# Side-chain swaps in a nanobody against a BrnT family toxin

This site on a BrnT family toxin from Pseudomonadota posed a mixed chemical problem. Acidic and basic side chains lay among hydrophobic ones, spread over helices, strands and loops, so a binder had to cover greasy surface without leaving polar groups unpartnered.

Target sequence: MELEYDHDKDVRNLAKHGVSLAEASRLESDTLLAWEDRRKHYGEPRMAGLALMNDRLYSVVHVERGARRRIISLRKANRREVNRYASEN

Starting nanobody (VHH): EVQLLESGGGEVQPGGSLRLSCAASGFTVSDYFMSWYRQAPGKQREWVSVILTDGITSYAESVKGRFTISRDNAKNTLYLQMSSLRAEDTAVYYCARVSLEGSYLYPDSWGQGTLVTVKP

Structure prediction before any mutation:
């Protein structure tokens, strides 16, 4: 799986969340809990997910395009997401 | 009462292997996220690995490919198989029962630790 991201979005994500989109390559893929994000429309479908990086849970939004994964946002999980992950695992 | 008892530590040469065990009582290990941590002299305790309730595992980057976390549900025991050991792996290793709190793995119970020394 190849990761890609828009550099302008990376700058915004770093400024907003303190995390570079490049860090998505460090997410532990085996720990990923993912679903289609249908709360947003007007464009191609987005996938939302929760995965560990080391001892911390992160929230990632991405788009799947064949063998490529385009990272849209990456941030630390919030309380609701932490609770969802704990209940699913 | 929750109890965690580590064993299997000792002295080993660089490149060697050890298997650490953590016998648990007072709860069922497969019902919880279980982790190993370690603390080298003069350093903060650091996370090493976790096994989730569904059996999925994750590792700190410094130990990936060398350490394997596992459990034996019949014996209610957590394991850490360590291989290709290096001097920097010298530490007291702790077994922990963990949960997610504020997006971090949070230990709510600890063992007393077992010392691993990798001789130069």
């Amino acid at each position: 799986m190849e990761l890609e991201y828009d550099h302008d979005k990376d700058v915004r994500n770093l400024a907003k969340h303190g995390v570079s989109l490049a860090e998505a390559s460090r997410l532990e893929s085996d720990t990923l809990l993912a679903w289609e994000d249908r709360r947003k429309h007007y464009g191609e479908p987005r996938m939302a997910g929760l995965a560990l990086m080391n001892d911390r849970l992160y929230s990632v939004v991405h788009v799947e395009r064949g063998a490529r994964r385009r990272i849209i946002s990456l941030r630390k999980a919030n309380r609701r997401e932490v609770n969802r992950y704990a209940s699913e695992n | 009462e929750v109890q965690l008892l580590e064993s299997g530590g000792g002295e080993v040469q660089p490149g060697g292997s050890l298997r650490l065990s953590c016998a648990a009582s007072g709860f069922t290990v497969s019902d919880y996220f279980m982790s190993w941590y370690r603390q080298a002299p003069g350093k903060q305790r650091e996370w090493v690995s976790v096994i989730l309730t569904d059996g999925i595992t994750s590792y700190a980057e410094s130990v990936k490919g060398r350490f394997t976390i596992s459990r034996d549900n019949a014996k209610n025991t957590l394991y850490l198989q360590m291989s290709s050991l290096r001097a920097e792996d010298t530490a007291v290793y702790y077994c922990a029962r963990v949960s997610l709190e504020g997006s971090y793995l949070y230990p709510d119970s600890w063992g007393q630790g077992t010392l691993v020394t990798v001789k130069p």

The structures and binding outcomes below are all predictions, with no experimental measurements behind them. Numbering runs sequentially along each chain, without an antibody scheme. Each variant was built on and compared with the reference, meaning the best design up to that point.

## S103G + L105Y

For S103G + L105Y, predicted binding was far weaker than that of the starting reference. In CDR3, Ser103 had hydrogen-bonded to target Arg56 and paired backbones with target Leu57, while Leu105 had paired backbones with target Asp55. The variant could not be placed reliably. Glycine may have loosened the loop, but the tyrosine could also have been responsible.

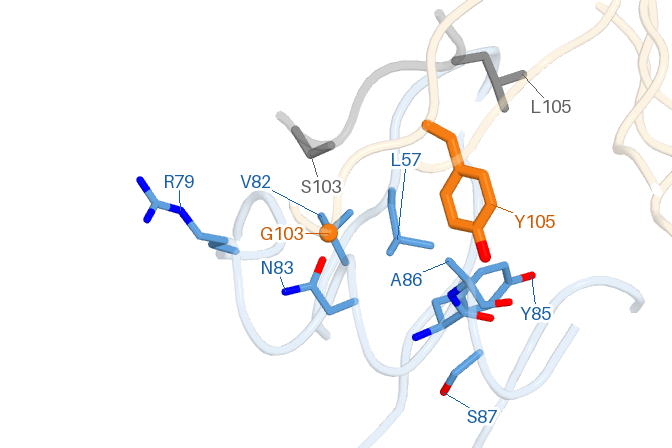
S103G + L105Y overlaid on the reference pose near target Leu57, Val82 and Tyr85, with old side chains gray, new ones orange and target residues blue. Dashes in these pictures mark polar contacts in a single prediction; some don't hold up in repeat predictions, and the text doesn't count them.

## V50L + L100I

In silico, the affinity of V50L + L100I fell steeply. Val50 in CDR2 had only grazed target Leu52, whereas Leu100 in CDR3 had rested against target Leu57, Val82 and Tyr85. No dependable pose emerged. Both swaps preserved hydrophobicity, which suggests a problem of shape.

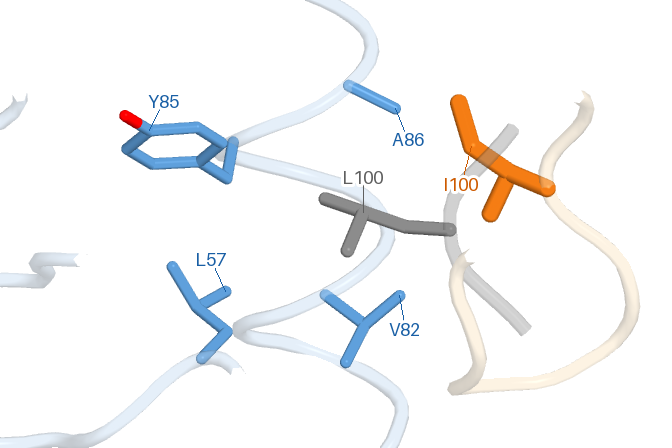
L100I overlaid on the reference pose, with target Leu57, Val82, Tyr85 and Ala86.

## T53I + S103N

With T53I + S103N, the nanobody was predicted to bind less avidly. In CDR2, Ile53 lost the hydrogen bond that threonine had made to the backbone of target Asn89. Asn103 kept the backbone pairing with target Leu57 but lost the bond to target Arg56, and binder Leu100 came away from target Leu57. Either missing hydrogen bond could have contributed.

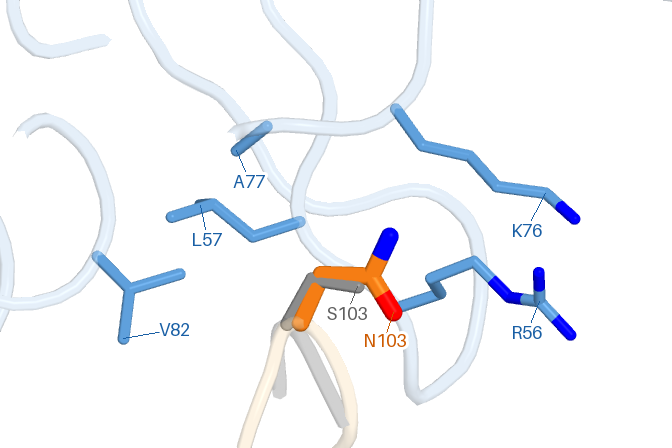
S103N among target Arg56, Leu57 and Ala77.

## F33T + D54H

Once F33T + D54H was made, the modelled interaction was weakened. Phe33 in CDR1 had lain against target Tyr85 and Asn89, and Asp54 in CDR2 had just reached that asparagine. Losing the aromatic ring was a plausible cause, though the new pose was too uncertain to tell.

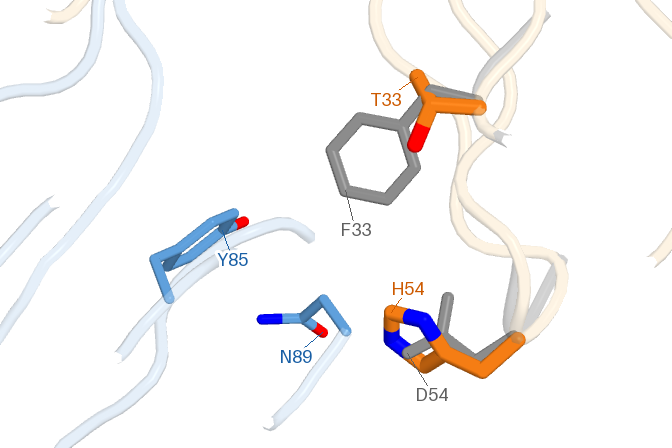
F33T + D54H beside target Tyr85 and Asn89.

## F33Y + L52E

F33Y + L52E seemed to hurt predicted binding badly. Binder Phe33 and Leu52, the latter in CDR2, had both leaned on Tyr85 in a target helix, and the variant found no convincing pose. Putting a charge against that ring was chemically a more drastic step than adding a hydroxyl to phenylalanine.

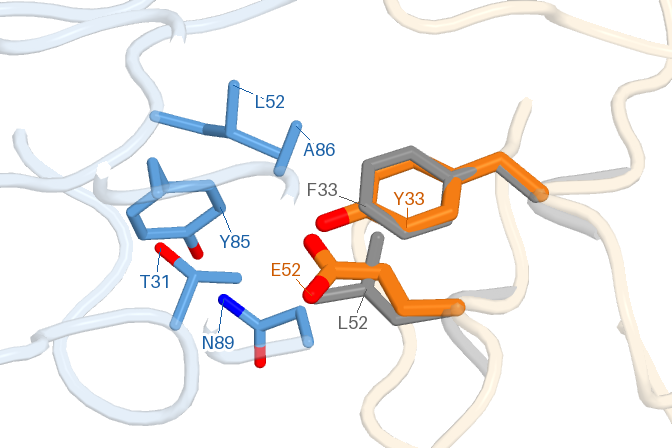
F33Y + L52E overlaid on the reference pose near target Leu52, Tyr85 and Asn89.

## L52W + G102E

L52W + G102E was computed to be a strongly affinity-reducing change. Binder Leu52 had sat against target Tyr85, and Gly102 in CDR3 had skimmed target Arg56. The complex became uncertain, perhaps because tryptophan was too bulky or the loop needed glycine's flexibility.

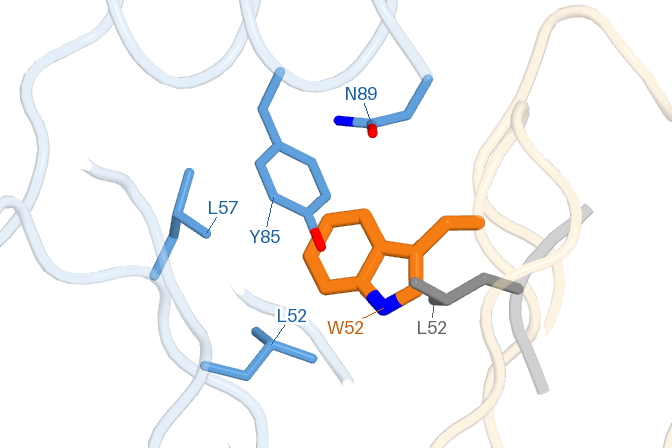
L52W with target Leu52, Leu57, Tyr85 and Asn89.

## S103D + Y104P

The S103D + Y104P variant had far weaker predicted binding than the reference. Both original residues had hydrogen-bonded to target Arg56, and binder Tyr104 had also covered target Asp55. Aspartate might look a natural partner for arginine, but no trustworthy pose resulted. Proline, which restricts the backbone, may have distorted CDR3.

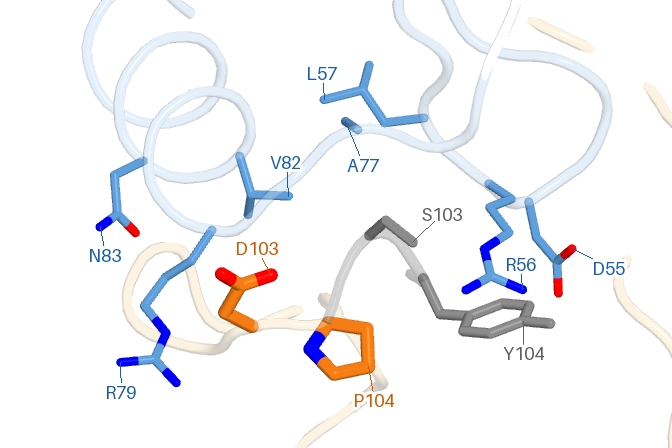
S103D + Y104P overlaid on the reference pose near target Asp55, Arg56 and Leu57.

## L52V + L105V

Computed affinity for L52V + L105V declined sharply. Binder Leu52 had contacted target Tyr85, and Leu105 had held target Asp55 through packing and a backbone hydrogen bond. Valine is shorter and branches nearer the backbone, which could have disturbed either contact, but there was no clear pose to check.

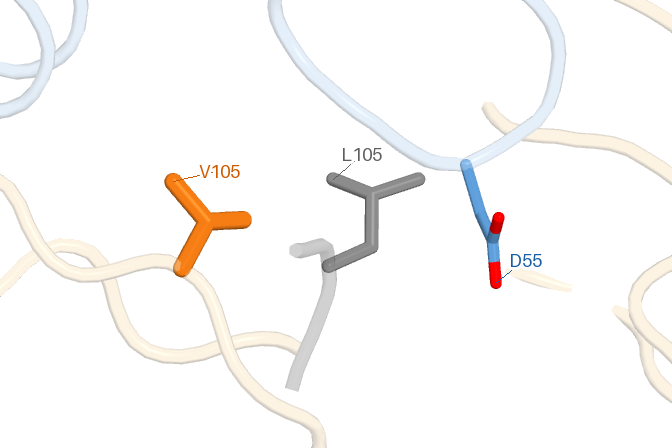
L105V overlaid on the reference pose beside target Asp55.

## I56M + L105V

With I56M + L105V, the nanobody was expected to bind much less avidly. Ile56 in CDR2 had nestled against the target's helical Asp30 and Thr31, and the variant's placement was unresolved. The repeated loss cast suspicion on Val105 beside target Asp55, without isolating it.

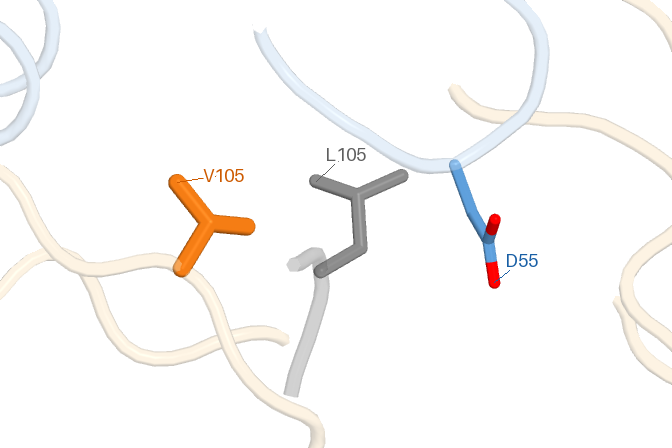
L105V from this variant, superimposed on the reference pose at target Asp55.

## F33T + Y104W

Making F33T + Y104W severely undermined the modelled interaction. It removed the CDR1 ring next to target Tyr85 and Asn89 and enlarged the CDR3 ring next to target Asp55 and Arg56. Tryptophan also lacks tyrosine's hydroxyl, which may have mattered at this polar spot. The new contacts could not be assigned.

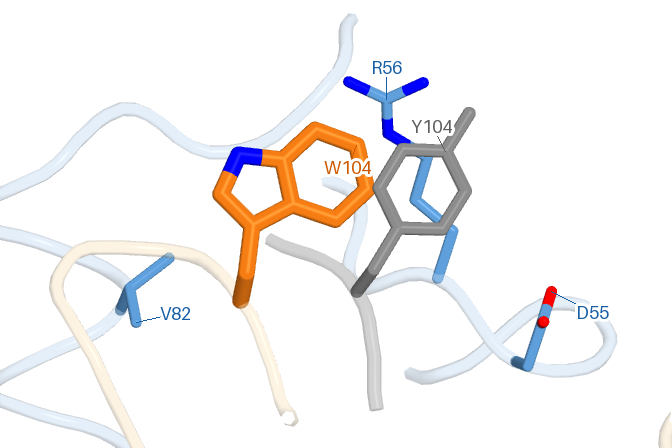
Y104W overlaid on the reference pose, with target Asp55, Arg56 and Val82.

## S58R

S58R alone appeared to do great harm to predicted binding. Ser58 in CDR2 had sat against target Glu28, where arginine might have offered a salt bridge, yet no reliable complex formed. Possibly the long side chain fitted poorly, and that glutamate already had a partner in framework Lys64.

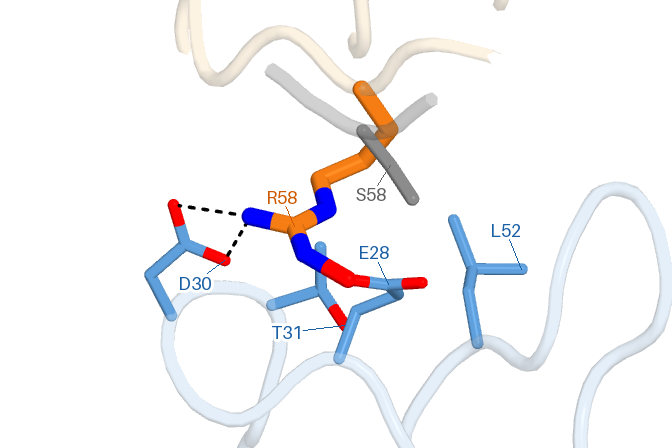
S58R near target Glu28, Asp30, Thr31 and Leu52.

## T53S + S103N

T53S + S103N came out as a large reduction in computed affinity. Binder Thr53 had bonded to the backbone of target Asn89, and Ser103 to target Arg56. Although serine kept a hydroxyl at position 53, this pair fared worse than T53I + S103N and had no settled pose. The contacts did not explain that difference.

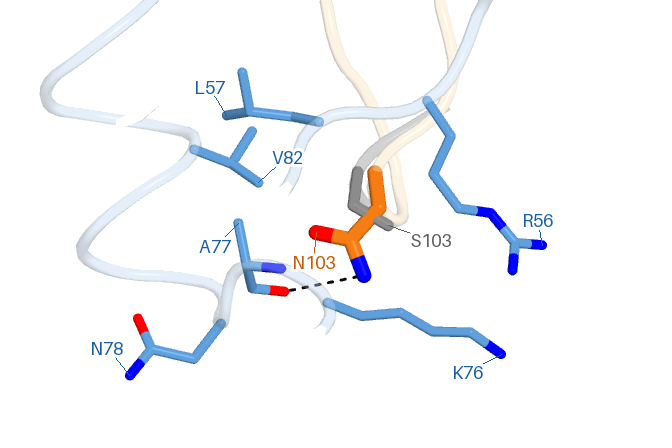
S103N with target Arg56, Leu57, Lys76 and Ala77.

## Y104Q

For Y104Q, predicted binding was stronger than that of the reference. Tyrosine had lain against target Asp55 and Arg56 but hydrogen-bonded only to the arginine, whereas glutamine bonded to both. An amide can donate and accept hydrogen bonds, which probably suited these adjacent opposite charges. Nearby, binder Ser103 gained packing against target Leu57, while Leu100 lost its contact with target Tyr85. This variant became the reference.

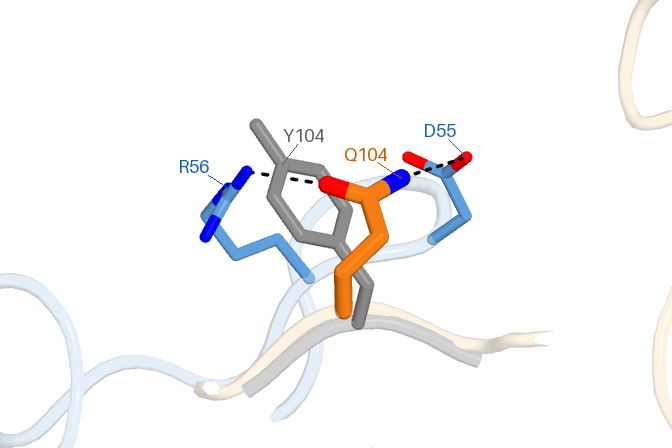
Y104Q beside target Asp55 and Arg56.

## L52I + S58N

In silico, L52I + S58N dropped far below the new reference in affinity. Binder Leu52 had touched target Tyr85 and Asn89, and Ser58 had met target Glu28. Even these modest swaps left the pose in doubt, suggesting tight shape requirements at one or both positions.

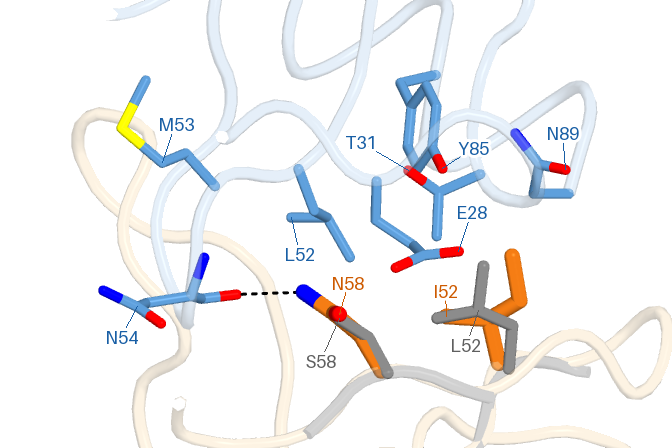
L52I + S58N near target Glu28, Thr31, Tyr85 and Asn89.

## F33N + T53F

With F33N + T53F, much less avid binding was predicted. The pair removed both the ring that had faced target Tyr85 and Asn89 and the threonine that had bonded to the latter's backbone. No credible pose remained, so a ring at binder position 53 apparently did not compensate.

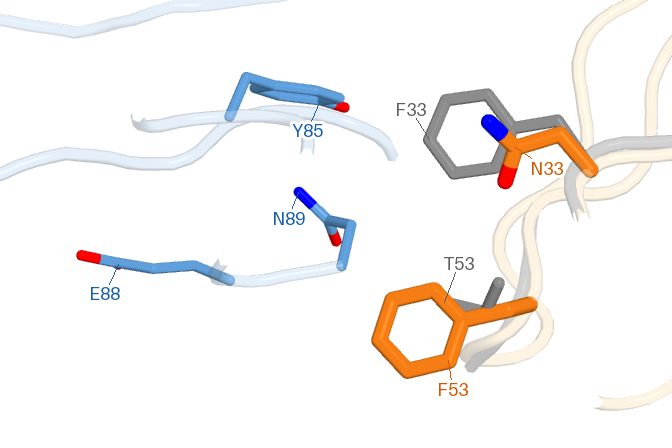
F33N + T53F overlaid on the reference pose near target Tyr85, Glu88 and Asn89.

## D54S + T57S

Once D54S + T57S was made, the modelled interaction was strengthened. Binder Asp54 had hardly reached target Asn89, but Ser54 formed a backbone-to-backbone hydrogen bond with it. Also in CDR2, Thr57 had brushed target Glu28 and Thr31, and Ser57 brushed only Thr31. A small, neutral residue at 54 may have let the loop settle closer, though neither swap was tested alone. Both joined Y104Q in the reference.

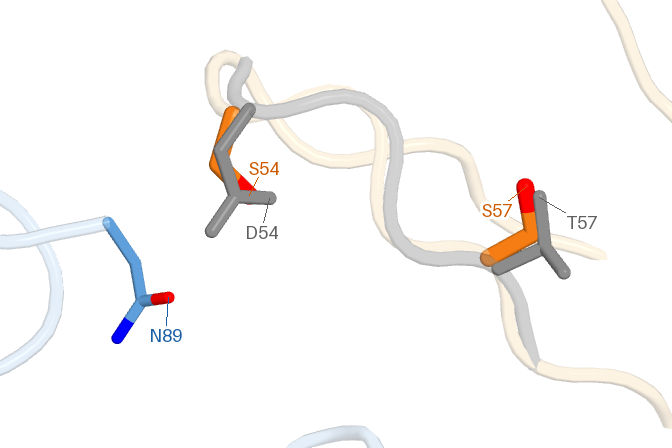
D54S + T57S with target Asn89.

## F33Y + Y106T

F33Y + Y106T seemed to help predicted binding, and both swaps were carried forward. Tyr33 rested on target Asn89 just as phenylalanine had, and CDR3 position 106 made no lasting target contact before or after.

The contacts shifted elsewhere. Binder Ser54 gained hydrogen bonds to the backbone and side chain of target Asn89, while Thr53 lost its bonds to that backbone and Gln104 stopped packing against target Asp55. The benefit may thus have been indirect, and it could not be assigned to either swap. Tolerance of Tyr33 here did make L52E the likelier culprit in F33Y + L52E.

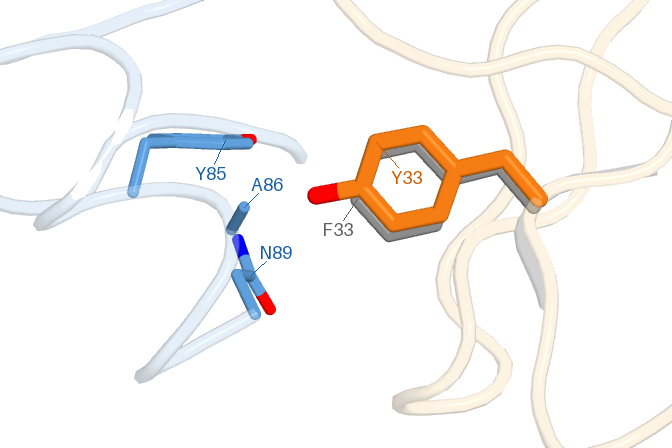
F33Y beside target Tyr85, Ala86 and Asn89.

## Y33T + S103V

Y33T + S103V was a heavily affinity-reducing change in the predictions. Threonine removed the ring lying on target Asn89, and valine had no hydroxyl to offer target Arg56 in place of serine's. Either loss might explain why the nanobody could no longer be positioned with confidence.

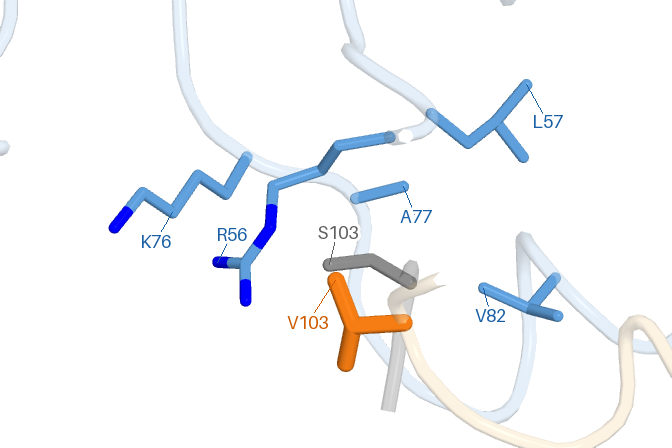
S103V among target Arg56, Leu57 and Ala77.

## S58W + S103F

The S58W + S103F variant was predicted to bind far more weakly than the reference. Ser58 had by now only grazed target Glu28, Thr31 and Leu52, whereas Trp58 pressed against them and bonded to the backbone of target Asn54. Phe103 kept the backbone pairing with target Leu57 and reached target Lys76, but lost the hydrogen bond to Arg56 and the packing against Leu57 and Ala77.

Binder Thr53 regained a bond to target Asn89 as Ser54 lost one, binder Leu52 left target Tyr85, and Ile56 left target Asp30. The large rings seemingly made their contacts at the expense of the surrounding fit.

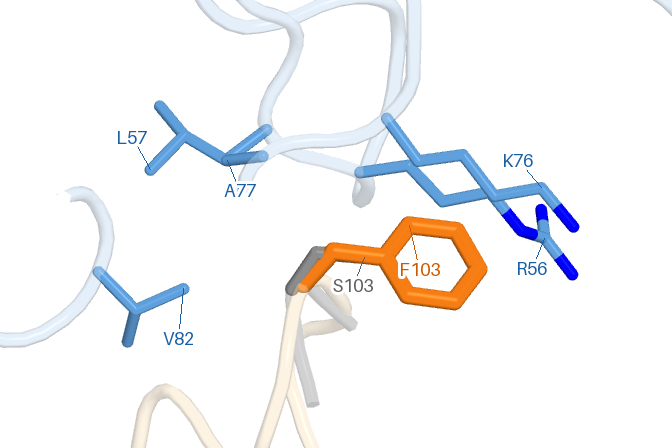
S103F with target Arg56, Leu57, Lys76 and Ala77.

## The design with F33Y + D54S + T57S + Y104Q + Y106T

The best design overall came from the F33Y + Y106T step and also carried Y104Q and D54S + T57S. Its predicted binding was far better than the starting nanobody's, and its interface was modelled with confidence.

Final sequence: EVQLLESGGGEVQPGGSLRLSCAASGFTVSDYYMSWYRQAPGKQREWVSVILTSGISSYAESVKGRFTISRDNAKNTLYLQMSSLRAEDTAVYYCARVSLEGSQLTPDSWGQGTLVTVKP

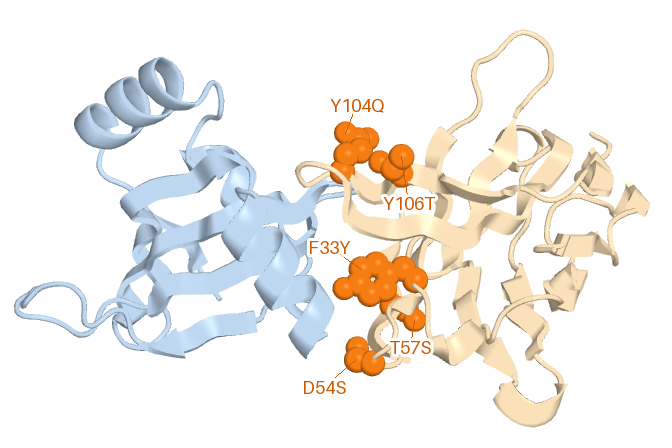
The whole final complex, with the target pale blue, the binder pale orange and side chains that differ from the start as orange spheres.

## What this target wants from a binder

In CDR3, the predictions favored a stretch that paired backbones with target Asp55 and Leu57, carrying a small hydroxyl at 103, glutamine at 104 for target Asp55 and Arg56, and leucine at 105. Binder Leu100 covered the hydrophobic target residues Leu57 and Val82.

Around target Asn89, they favored an aromatic ring at binder position 33, a hydrogen-bonding serine at 54 and leucine at 52, which also reached target Tyr85. Threonine stayed at 53, serine at 58, and isoleucine at 56 against target Asp30 and Thr31. Framework Trp47 lay on target Asn54 and Asp55, and Lys64 formed a salt bridge with target Glu28, but neither was varied.

The predictions disfavored variants that removed the ring at 33, replaced Ser103, reshaped the leucines at 52, 100 or 105, enlarged position 58, or put proline or tryptophan at 104. Most of that evidence came from paired swaps, with only S58R and Y104Q tested alone. Overall, compact hydrogen-bonding side chains beside preserved hydrophobic contacts fared better than added bulk or charge.